The target was a DUF2249 domain-containing protein from Carboxydocella.

Target sequence: MSDWQVDLRNLHGQKKVERVKEVVSQVGPVDTLNIVFDRVDPVFTDEVVDILEENGFAWQPKGSEEGYYIQARRLH

Starting nanobody binder, numbered sequentially along its chain: QVQLQESGGGLVQAGGSLRLSCAASGNLTNVLLSGWYRQAPGKEREFVAGIFANGFKVYADSVKGRFTISRDNAKNTVYLQMNSLKPEDTAVYYCAVFERNRSRGRKLPEYWGQGTQVTVSS

Backbone model:
């Protein structure tokens, strides 16, 4: 059981999407994935959520002292 | 076709409060985020506040603690309560709704209101 974190705050453009795709391929069925955003970007958020759902993840937007993130868990 | 109509803008003295409303007409079927943006003269449009379908709320740092977003699903209306207003909050405020788009390669459907002016005098 592992907690994964993908921090997108130091990435730009398409590198953010590539990083999300890379990490989702590694996350196991009992793991938790947290994706940290630098800002609210609805278009980019939808793109990330599409990747998560295509890979069998449930997701929920959340906040912390450090800002906006999405918490995801593989359903199957 | 979805249409958004803002209301509640106006002129207010610094330290005052306003409540903006954004009423949606039409069918919204798969909302990702509803929110508020603002644009001051000579500046780019900036995010102010948003509310996700699950109720989670997000705010720009410049308005945290002063602004509160809320939603009334029965009325298809999103509100922005603006307290402790400052002259730098002066802008045209736009309501926006972003829907999920499951179509590959297509831009996320987004709907915008016409804007409502908020002017905060010193």
């Amino acid at each position: 059981m592992s907690d994964w974190q993908v921090d997108l705050r130091n990435l730009h453009g398409q590198k953010k999407v590539e990083r999300v795709k890379e990490v989702v391929s590694q996350v196991g069925p009992v793991d938790t994935l947290n994706i940290v955003f630098d800002r609210v970007d609805p278009v980019f958020t939808d793109e990330v959520v599409d990747i998560l759902e295509e890979n069998g993840f449930a997701w929920q937007p959340k906040g912390s002292e450090e800002g906006y993130y999405i918490q995801a868990r593989r359903l199957h | 076709q979805v249409q958004l109509q803002e209301s509640g803008g106006g002129l207010v003295q610094a330290g005052g409060s306003l409540r903006l409303s954004c009423a949606a007409s039409g069918n919204l079927t798969n909302v990702l985020l509803s929110g508020w943006y603002r644009q001051a003269p000579g500046k780019e449009r900036e995010f102010v506040a948003g509310i996700f379908a699950n109720g989670f709320k997000v705010y720009a740092d410049s308005v945290k603690g002063r602004f509160t977003i809320s939603r009334d699903n029965a009325k298809n209306t999103v509100y922005l309560q603006m307290n402790s207003l400052k002259p730098e909050d002066t802008a045209v405020y736009y309501c926006a709704v972003f829907e999920r788009n499951r179509s590959r390669g297509r831009k996320l459907p987004e709907y915008w209101g016409q804007g409502t002016q908020v002017t905060v005098s010193s």

All structures and outcomes here were computed rather than measured.

The first mutant changed the binder's phenylalanine 52 to tryptophan, alanine 53 to glycine and asparagine 54 to alanine in CDR2, and arginine 102 to leucine in CDR3. Phe52 lay against the target's Pro61 and Tyr68, and Asn54 against Pro61; the others had no stable partner. With these mutations, predicted affinity fell sharply. No reliable binding arrangement emerged, leaving the cause open.

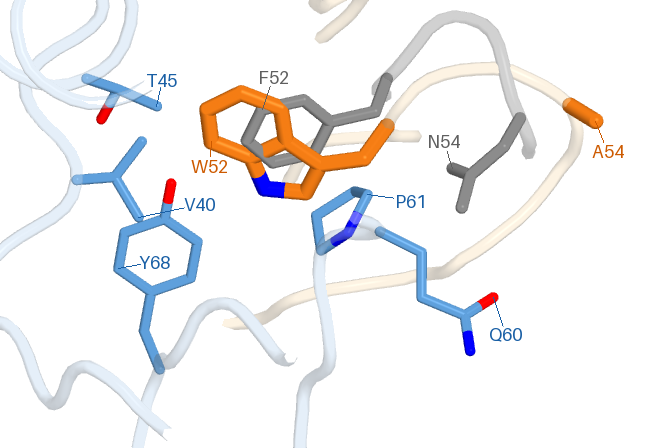
Phenylalanine 52 to tryptophan and asparagine 54 to alanine, with old side chains gray, new ones orange and target residues, including Pro61 and Tyr68, blue. Dashes in these pictures mark polar contacts in a single prediction; a bond that most other predictions lack is treated as absent in the text.

The starting design remained the running best and next received valine 58 to threonine in CDR2 and arginine 100 to serine in CDR3. Val58 touched the target's Val40, while Arg100 formed salt bridges with its Asp46, Asp50 and Glu53 and rested on Val49. Once both mutations were made, the modelled interaction was severely undermined. The new contacts were uncertain, but serine lacked the charge and reach that had suited this acidic helix.

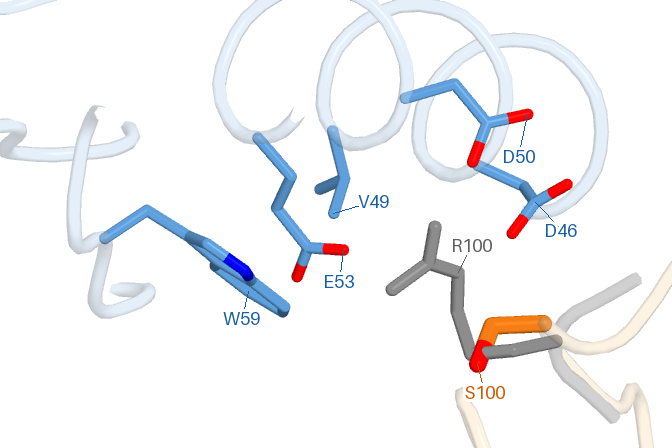
Arginine 100 to serine, overlaid on the earlier pose, near target Asp46, Asp50 and Glu53.

Leucine 32 to arginine in CDR1 was paired with phenylalanine 56 to tryptophan in CDR2. Leu32 met the target's Pro42, Thr45 and Asp46, and Phe56 its Pro61, Lys62 and Gly63. This mutant was predicted to bind far worse and could not be placed reliably. Either larger side chain might have disrupted the fit.

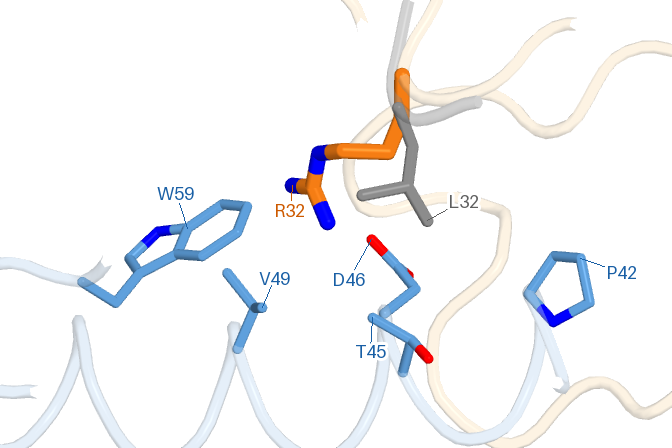
Leucine 32 to arginine, overlaid on the earlier pose, near target Pro42, Thr45 and Asp46.

Leucine 32 to tyrosine and arginine 100 to phenylalanine replaced residues that both touched the target's Asp46. There was reason to expect much weaker binding. No dependable structure resulted, although phenylalanine could not have kept arginine's salt bridges.

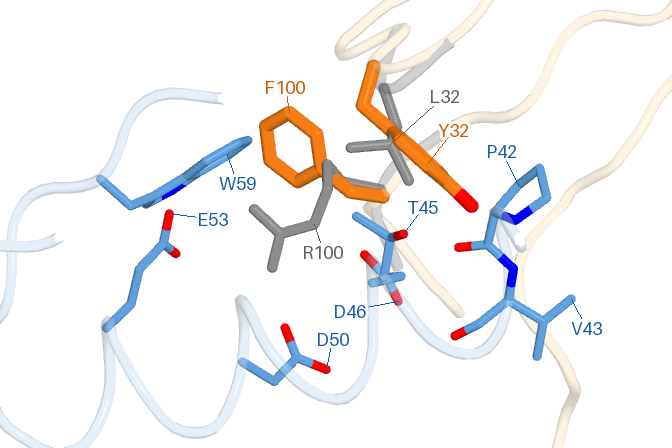
Arginine 100 to phenylalanine and leucine 32 to tyrosine, overlaid on the earlier pose, near target Pro42, Asp46 and Asp50.

Leucine 32 to lysine came with phenylalanine 98 to leucine, arginine 100 to tyrosine and asparagine 101 to aspartate in CDR3. Leu32 and Phe98 shared the target's Pro42, and Asn101 grazed Asp46 and Asp50, both partners of Arg100. In this event, computed affinity dropped steeply. The contacts were unresolved, but trading positive for negative charge in CDR3 probably suited the acidic helix poorly.

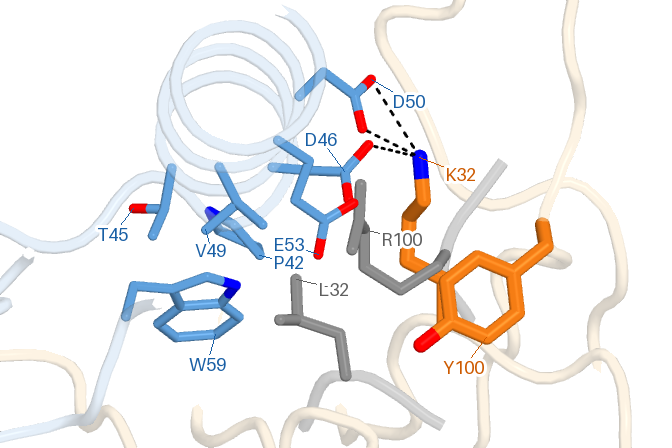
Leucine 32 to lysine and arginine 100 to tyrosine near target Pro42, Asp46 and Asp50.

Phenylalanine 52 to serine accompanied leucine 108 to arginine in CDR3. Phe52 covered the target's Pro61 and Tyr68, and Leu108 its Pro42, Val43 and Asp46. With both in place, the predicted interaction was greatly weakened and its geometry unclear. Losing hydrophobic contact at either site was a plausible cause.

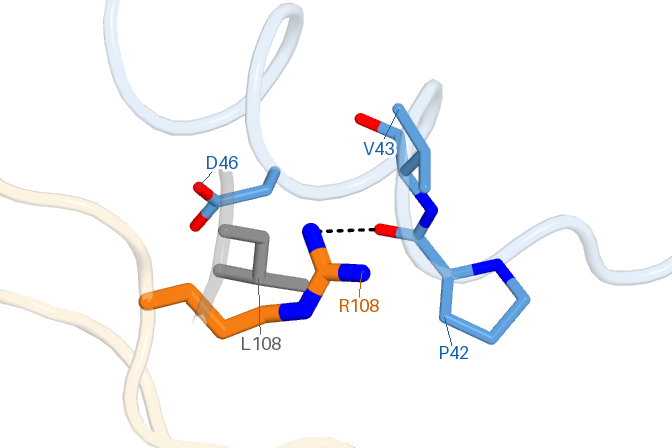
Leucine 108 to arginine beside target Pro42, Val43 and Asp46.

Phenylalanine 52 to serine was then combined with asparagine 101 to glycine, which replaced a residue only brushing the target's Asp46 and Asp50. This mutant was expected to bind far worse and had no convincing placement. Because Asn101 made so little contact, the missing ring at 52 was the likelier cause, though glycine might also have loosened CDR3.

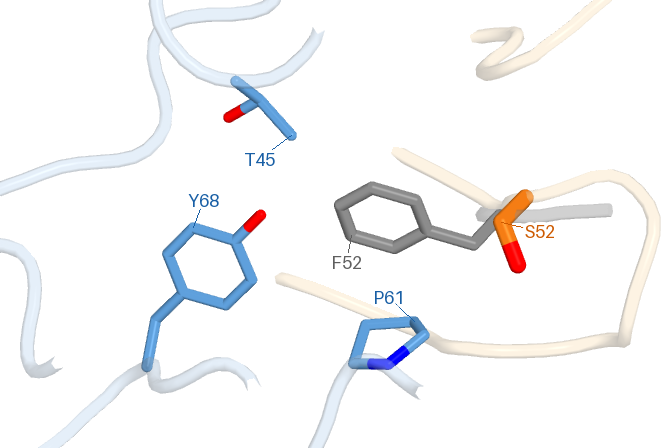
Phenylalanine 52 to serine, overlaid on the earlier pose, near target Pro61 and Tyr68.

Phenylalanine 56 to tyrosine and phenylalanine 98 to glutamate altered rings resting on the target's Pro61 to Gly63 stretch and Pro42, respectively. The calculation pointed to much weaker binding, without a trustworthy structure. Placing a charge against nonpolar Pro42 seemed the harsher change, but it was not tested alone.

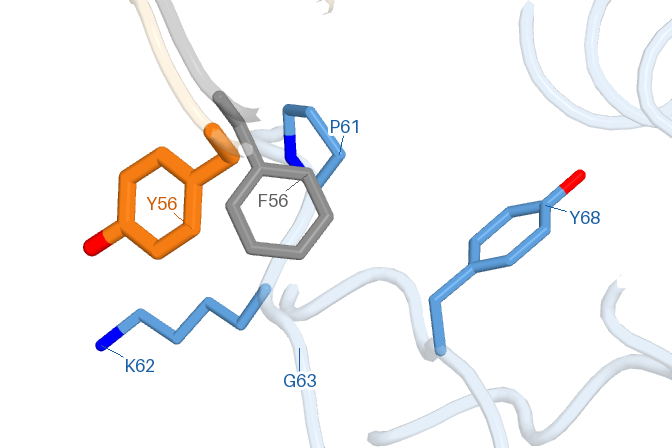
Phenylalanine 56 to tyrosine beside target Pro61, Lys62 and Gly63.

Another mutant carried phenylalanine 98 to alanine, at the contact with the target's Pro42, and asparagine 101 to proline, near its Asp46. Given these mutations, affinity was predicted to decrease greatly. New contacts could not be assigned; alanine may have left a gap, or proline may have distorted the loop.

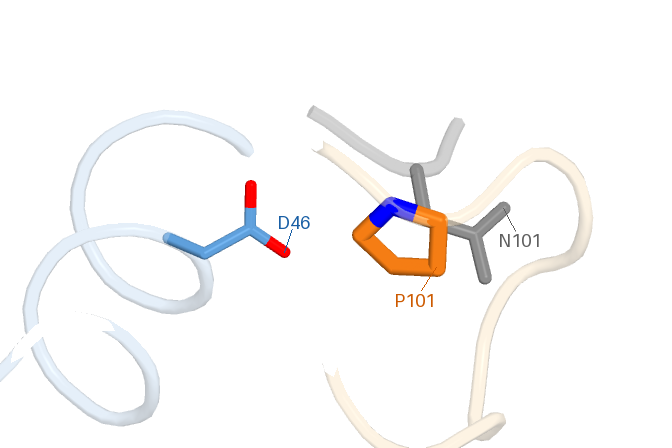
Asparagine 101 to proline beside target Asp46.

Leucine 32 to serine, phenylalanine 56 to valine, asparagine 101 to alanine and arginine 102 to serine were introduced together. Only Leu32 and Phe56 had made substantial contact, around the target's Pro42 and Pro61. Once these residues were replaced, the computed interaction deteriorated badly and had no well-defined geometry. The smaller side chains probably covered too little surface.

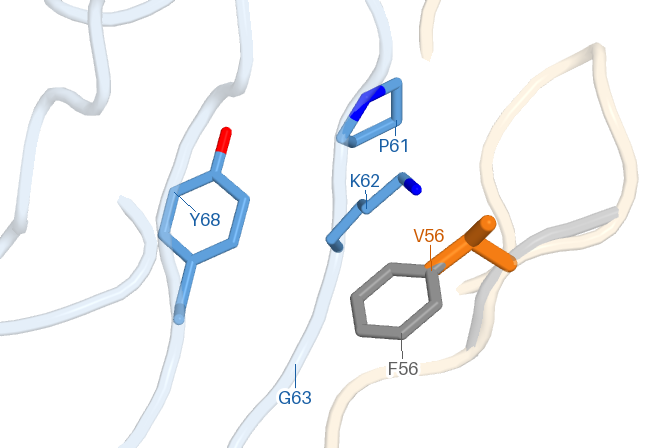
Phenylalanine 56 to valine, overlaid on the earlier pose, near target Pro61, Lys62 and Gly63.

Phenylalanine 52 to valine and valine 58 to isoleucine changed the residues facing the target's Pro61 and Tyr68, and its Val40. The mutant was modelled as binding far worse, in no clear orientation. Both positions stayed nonpolar, suggesting that shape mattered as well as hydrophobicity.

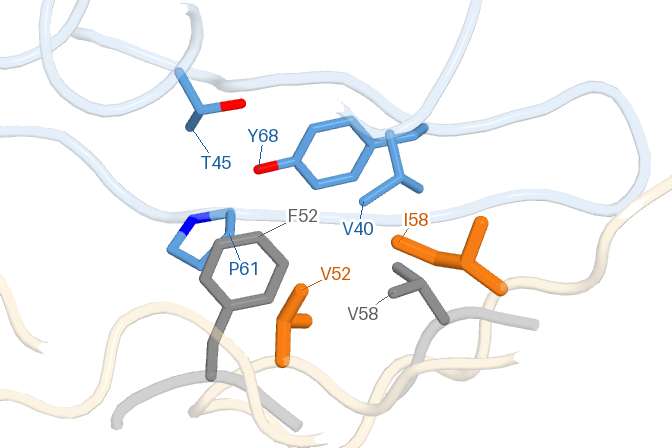
Valine 58 to isoleucine and phenylalanine 52 to valine near target Val40, Pro61 and Tyr68.

Alanine 53 to glycine and arginine 102 to leucine involved residues without lasting target contacts. There was reason to expect stronger binding, and this mutant became the running best. Neither new residue engaged the target, but the binder's Arg104 gained a salt bridge to target Asp50, while its Leu33 left target Pro42, suggesting an indirect effect through loop shape. Both mutations had been in the first mutant, implicating Trp52, Ala54 or both in that earlier loss.

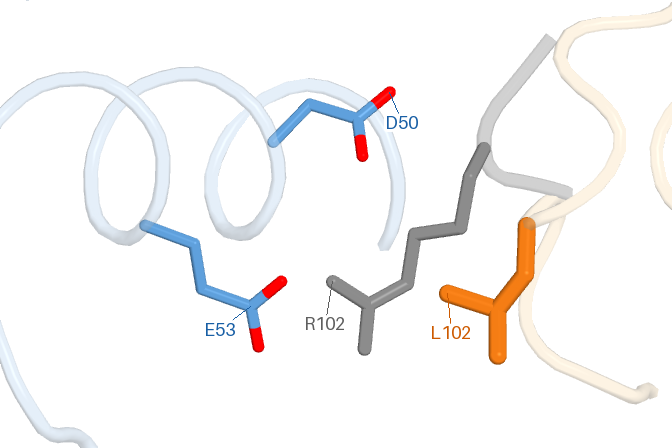
Arginine 102 to leucine near target Asp50 and Glu53.

On this background came phenylalanine 52 to tyrosine, against the target's Pro61 and Tyr68, and arginine 104 to glutamate, at the salt bridge to its Asp50. With this pair, predicted affinity decreased, and the running best stood. Tyr52 kept the ring's contacts and added a hydrogen bond to target Tyr68, but Glu104 had no partner. The charge reversal near the acidic helix probably outweighed any gain.

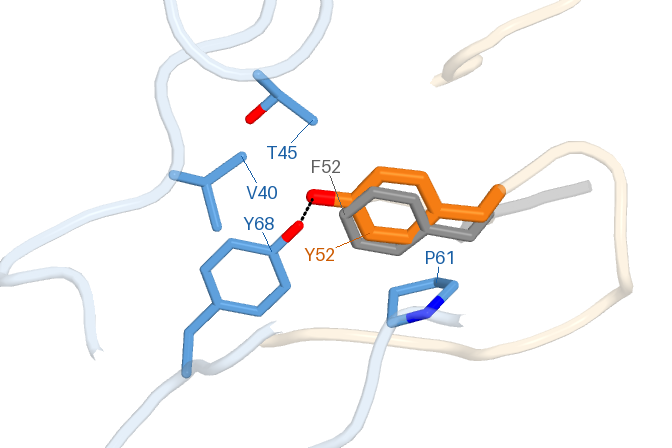
Phenylalanine 52 to tyrosine beside target Pro61 and Tyr68.

Asparagine 54 to glutamine was joined by glutamate 99 to phenylalanine in CDR3. Asn54 touched the target's Pro61, whereas Glu99 made no persistent contact. Once both were changed, the modelled interaction was strengthened, giving a new running best. Gln54 reached target Trp59, and Phe99 stayed off the interface. The binder's Phe47 and Val58 picked up target Glu65 and Ser64, although its Asp61 approached the like-charged target Glu66. Glutamine's extra length may have helped, as may removing an acid from CDR3.

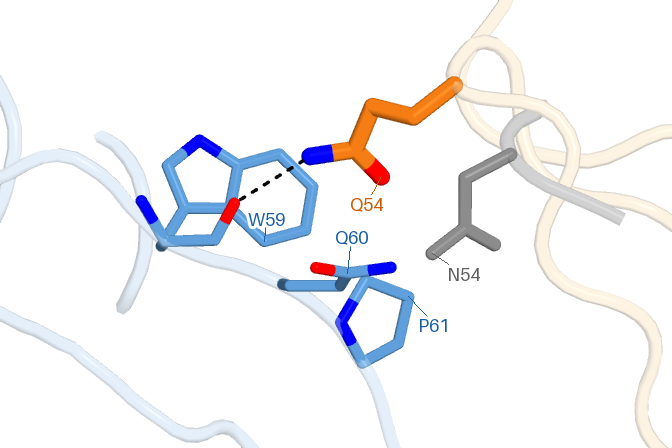
Asparagine 54 to glutamine beside target Trp59, Gln60 and Pro61.

Valine 58 to proline and asparagine 101 to alanine followed. Val58 now touched the target's Val40, Ser64 and Glu65, and the Asn101 backbone was hydrogen bonded to its Asp46. This mutant was predicted to bind far worse and was set aside. Ala101 kept the bond, but Pro58 retained only Val40. Despite added contacts from Phe52 and Phe56, the binder's Leu32, Phe47 and Gln54 lost target Thr45, Glu65 and Trp59, respectively. Proline's constrained backbone may have shifted how the binder sat.

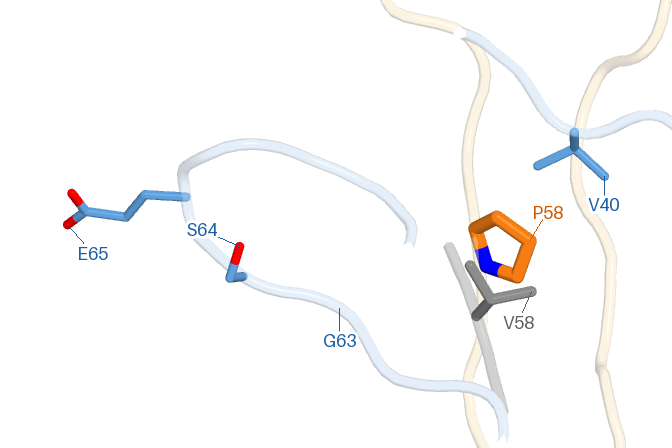
Valine 58 to proline near target Val40, Ser64 and Glu65.

The next mutant combined valine 31 to isoleucine in CDR1, phenylalanine 56 to asparagine in CDR2, and leucine 102 to tyrosine and serine 103 to glycine in CDR3. Only Phe56 had a steady contact, along the target's Pro61 to Gly63. Binding was expected to be stronger, and all four mutations entered the running best. Asn56 stayed against target Pro61 and hydrogen bonded to its backbone, while the Gly103 backbone bonded to target Asp50. Tyr102 skimmed the acidic helix, Ile31 had no partner, and Arg100 lost some packing against target Asp46. The new hydrogen bonds offered a likely explanation, though no mutation was isolated.

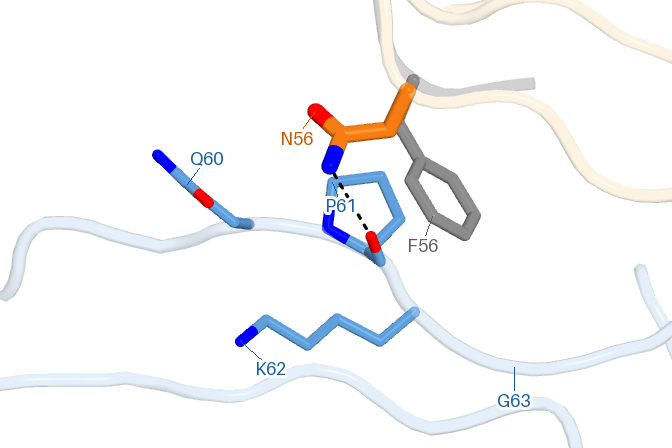
Phenylalanine 56 to asparagine beside target Pro61, Lys62 and Gly63.

Serine 34 to threonine in CDR1 accompanied leucine 108 to tyrosine. Ser34 had no regular partner, while Leu108 lay against the target's Pro42, Val43 and Asp46. With these mutations, computed affinity increased, and the mutant became the running best. Neither new residue held a target contact, although the binder's Leu33 returned to Pro42. The contacts did not readily explain the gain.

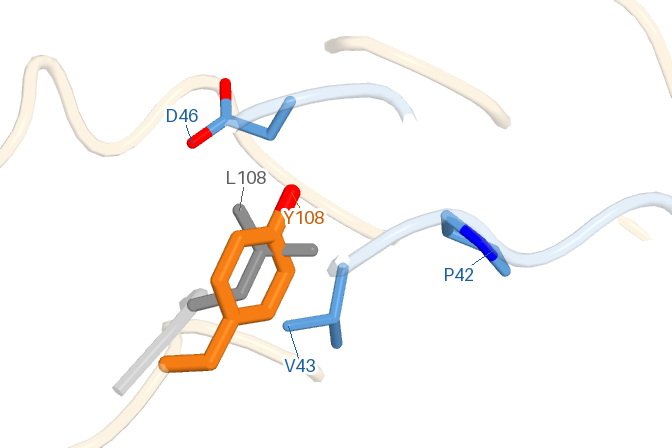
Leucine 108 to tyrosine near target Pro42, Val43 and Asp46.

Glutamine 54 to asparagine, asparagine 56 to leucine, tyrosine 102 to arginine and tyrosine 108 to leucine were made together. Gln54 and Asn56 were hydrogen bonded to the target's backbone at Trp59 and Pro61; the tyrosines made little or no contact. After these mutations, the predicted interaction was severely undermined. Asn54 took over the bond to target Pro61 but left Trp59, and Leu56 merely leaned on Pro61 and Lys62. Arg102 formed a salt bridge with target Glu53, Leu108 recovered its old contacts, and Val58 moved from target Ser64 to Val40. The binder's Leu32 and Phe47 also lost target Trp59 and Glu65, so losses along that stretch probably outweighed the gains.

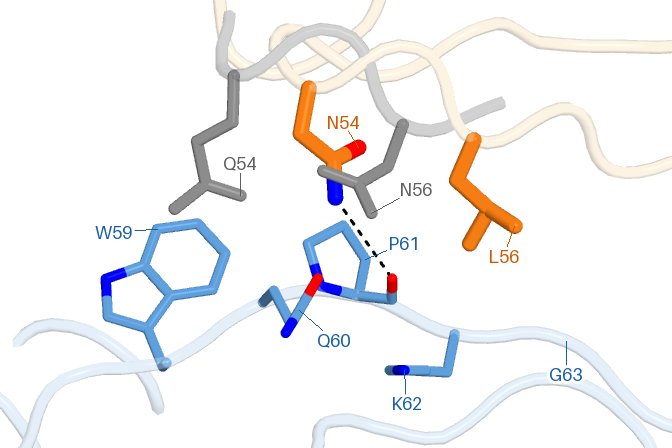
Asparagine 56 to leucine and glutamine 54 to asparagine near target Trp59, Pro61 and Lys62.

The best design overall therefore carried Ile31, Thr34, Gly53, Gln54, Asn56, Phe99, Tyr102, Gly103 and Tyr108. It was predicted to bind far better than the start, through a confidently modelled interface.

Its sequence: QVQLQESGGGLVQAGGSLRLSCAASGNLTNILLTGWYRQAPGKEREFVAGIFGQGNKVYADSVKGRFTISRDNAKNTVYLQMNSLKPEDTAVYYCAVFFRNYGRGRKYPEYWGQGTQVTVSS

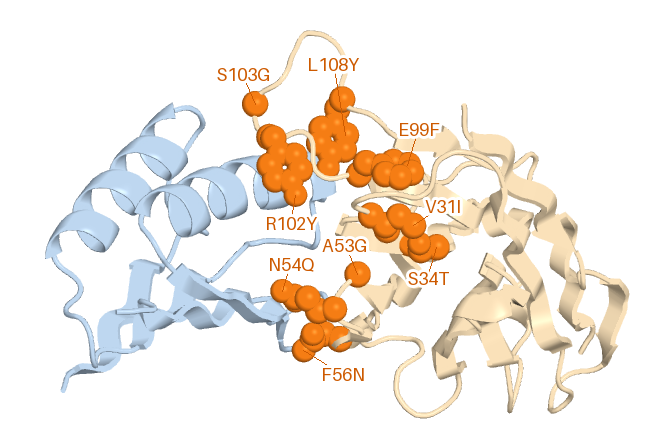
The whole final complex, with the target pale blue, the binder pale orange and side chains differing from the start as orange spheres.

Taken together, the predictions favored Arg100 facing the target's Asp46, Asp50 and Glu53, supported by backbone hydrogen bonds from binder positions 101 and 103. They favored nonpolar Leu32, Leu33 and Phe98 around the target's Pro42, and Phe52 against its Pro61 and Tyr68. Along the target's strand, the preferred binder residues were the amides Gln54 and Asn56, bonded to the backbone of Trp59 and Pro61. Nearby, the binder's Phe47, Val58, Tyr59 and Asp61 held the target loop from Ser64 to Glu66.

Because mutations always came in groups, these preferences remained inferences. Within that limit, the predictions argued against replacing Arg100 or Leu32, removing the rings at 52 or 98, putting proline at 58, and adding acidic residues to CDR3 near the target's acidic helix.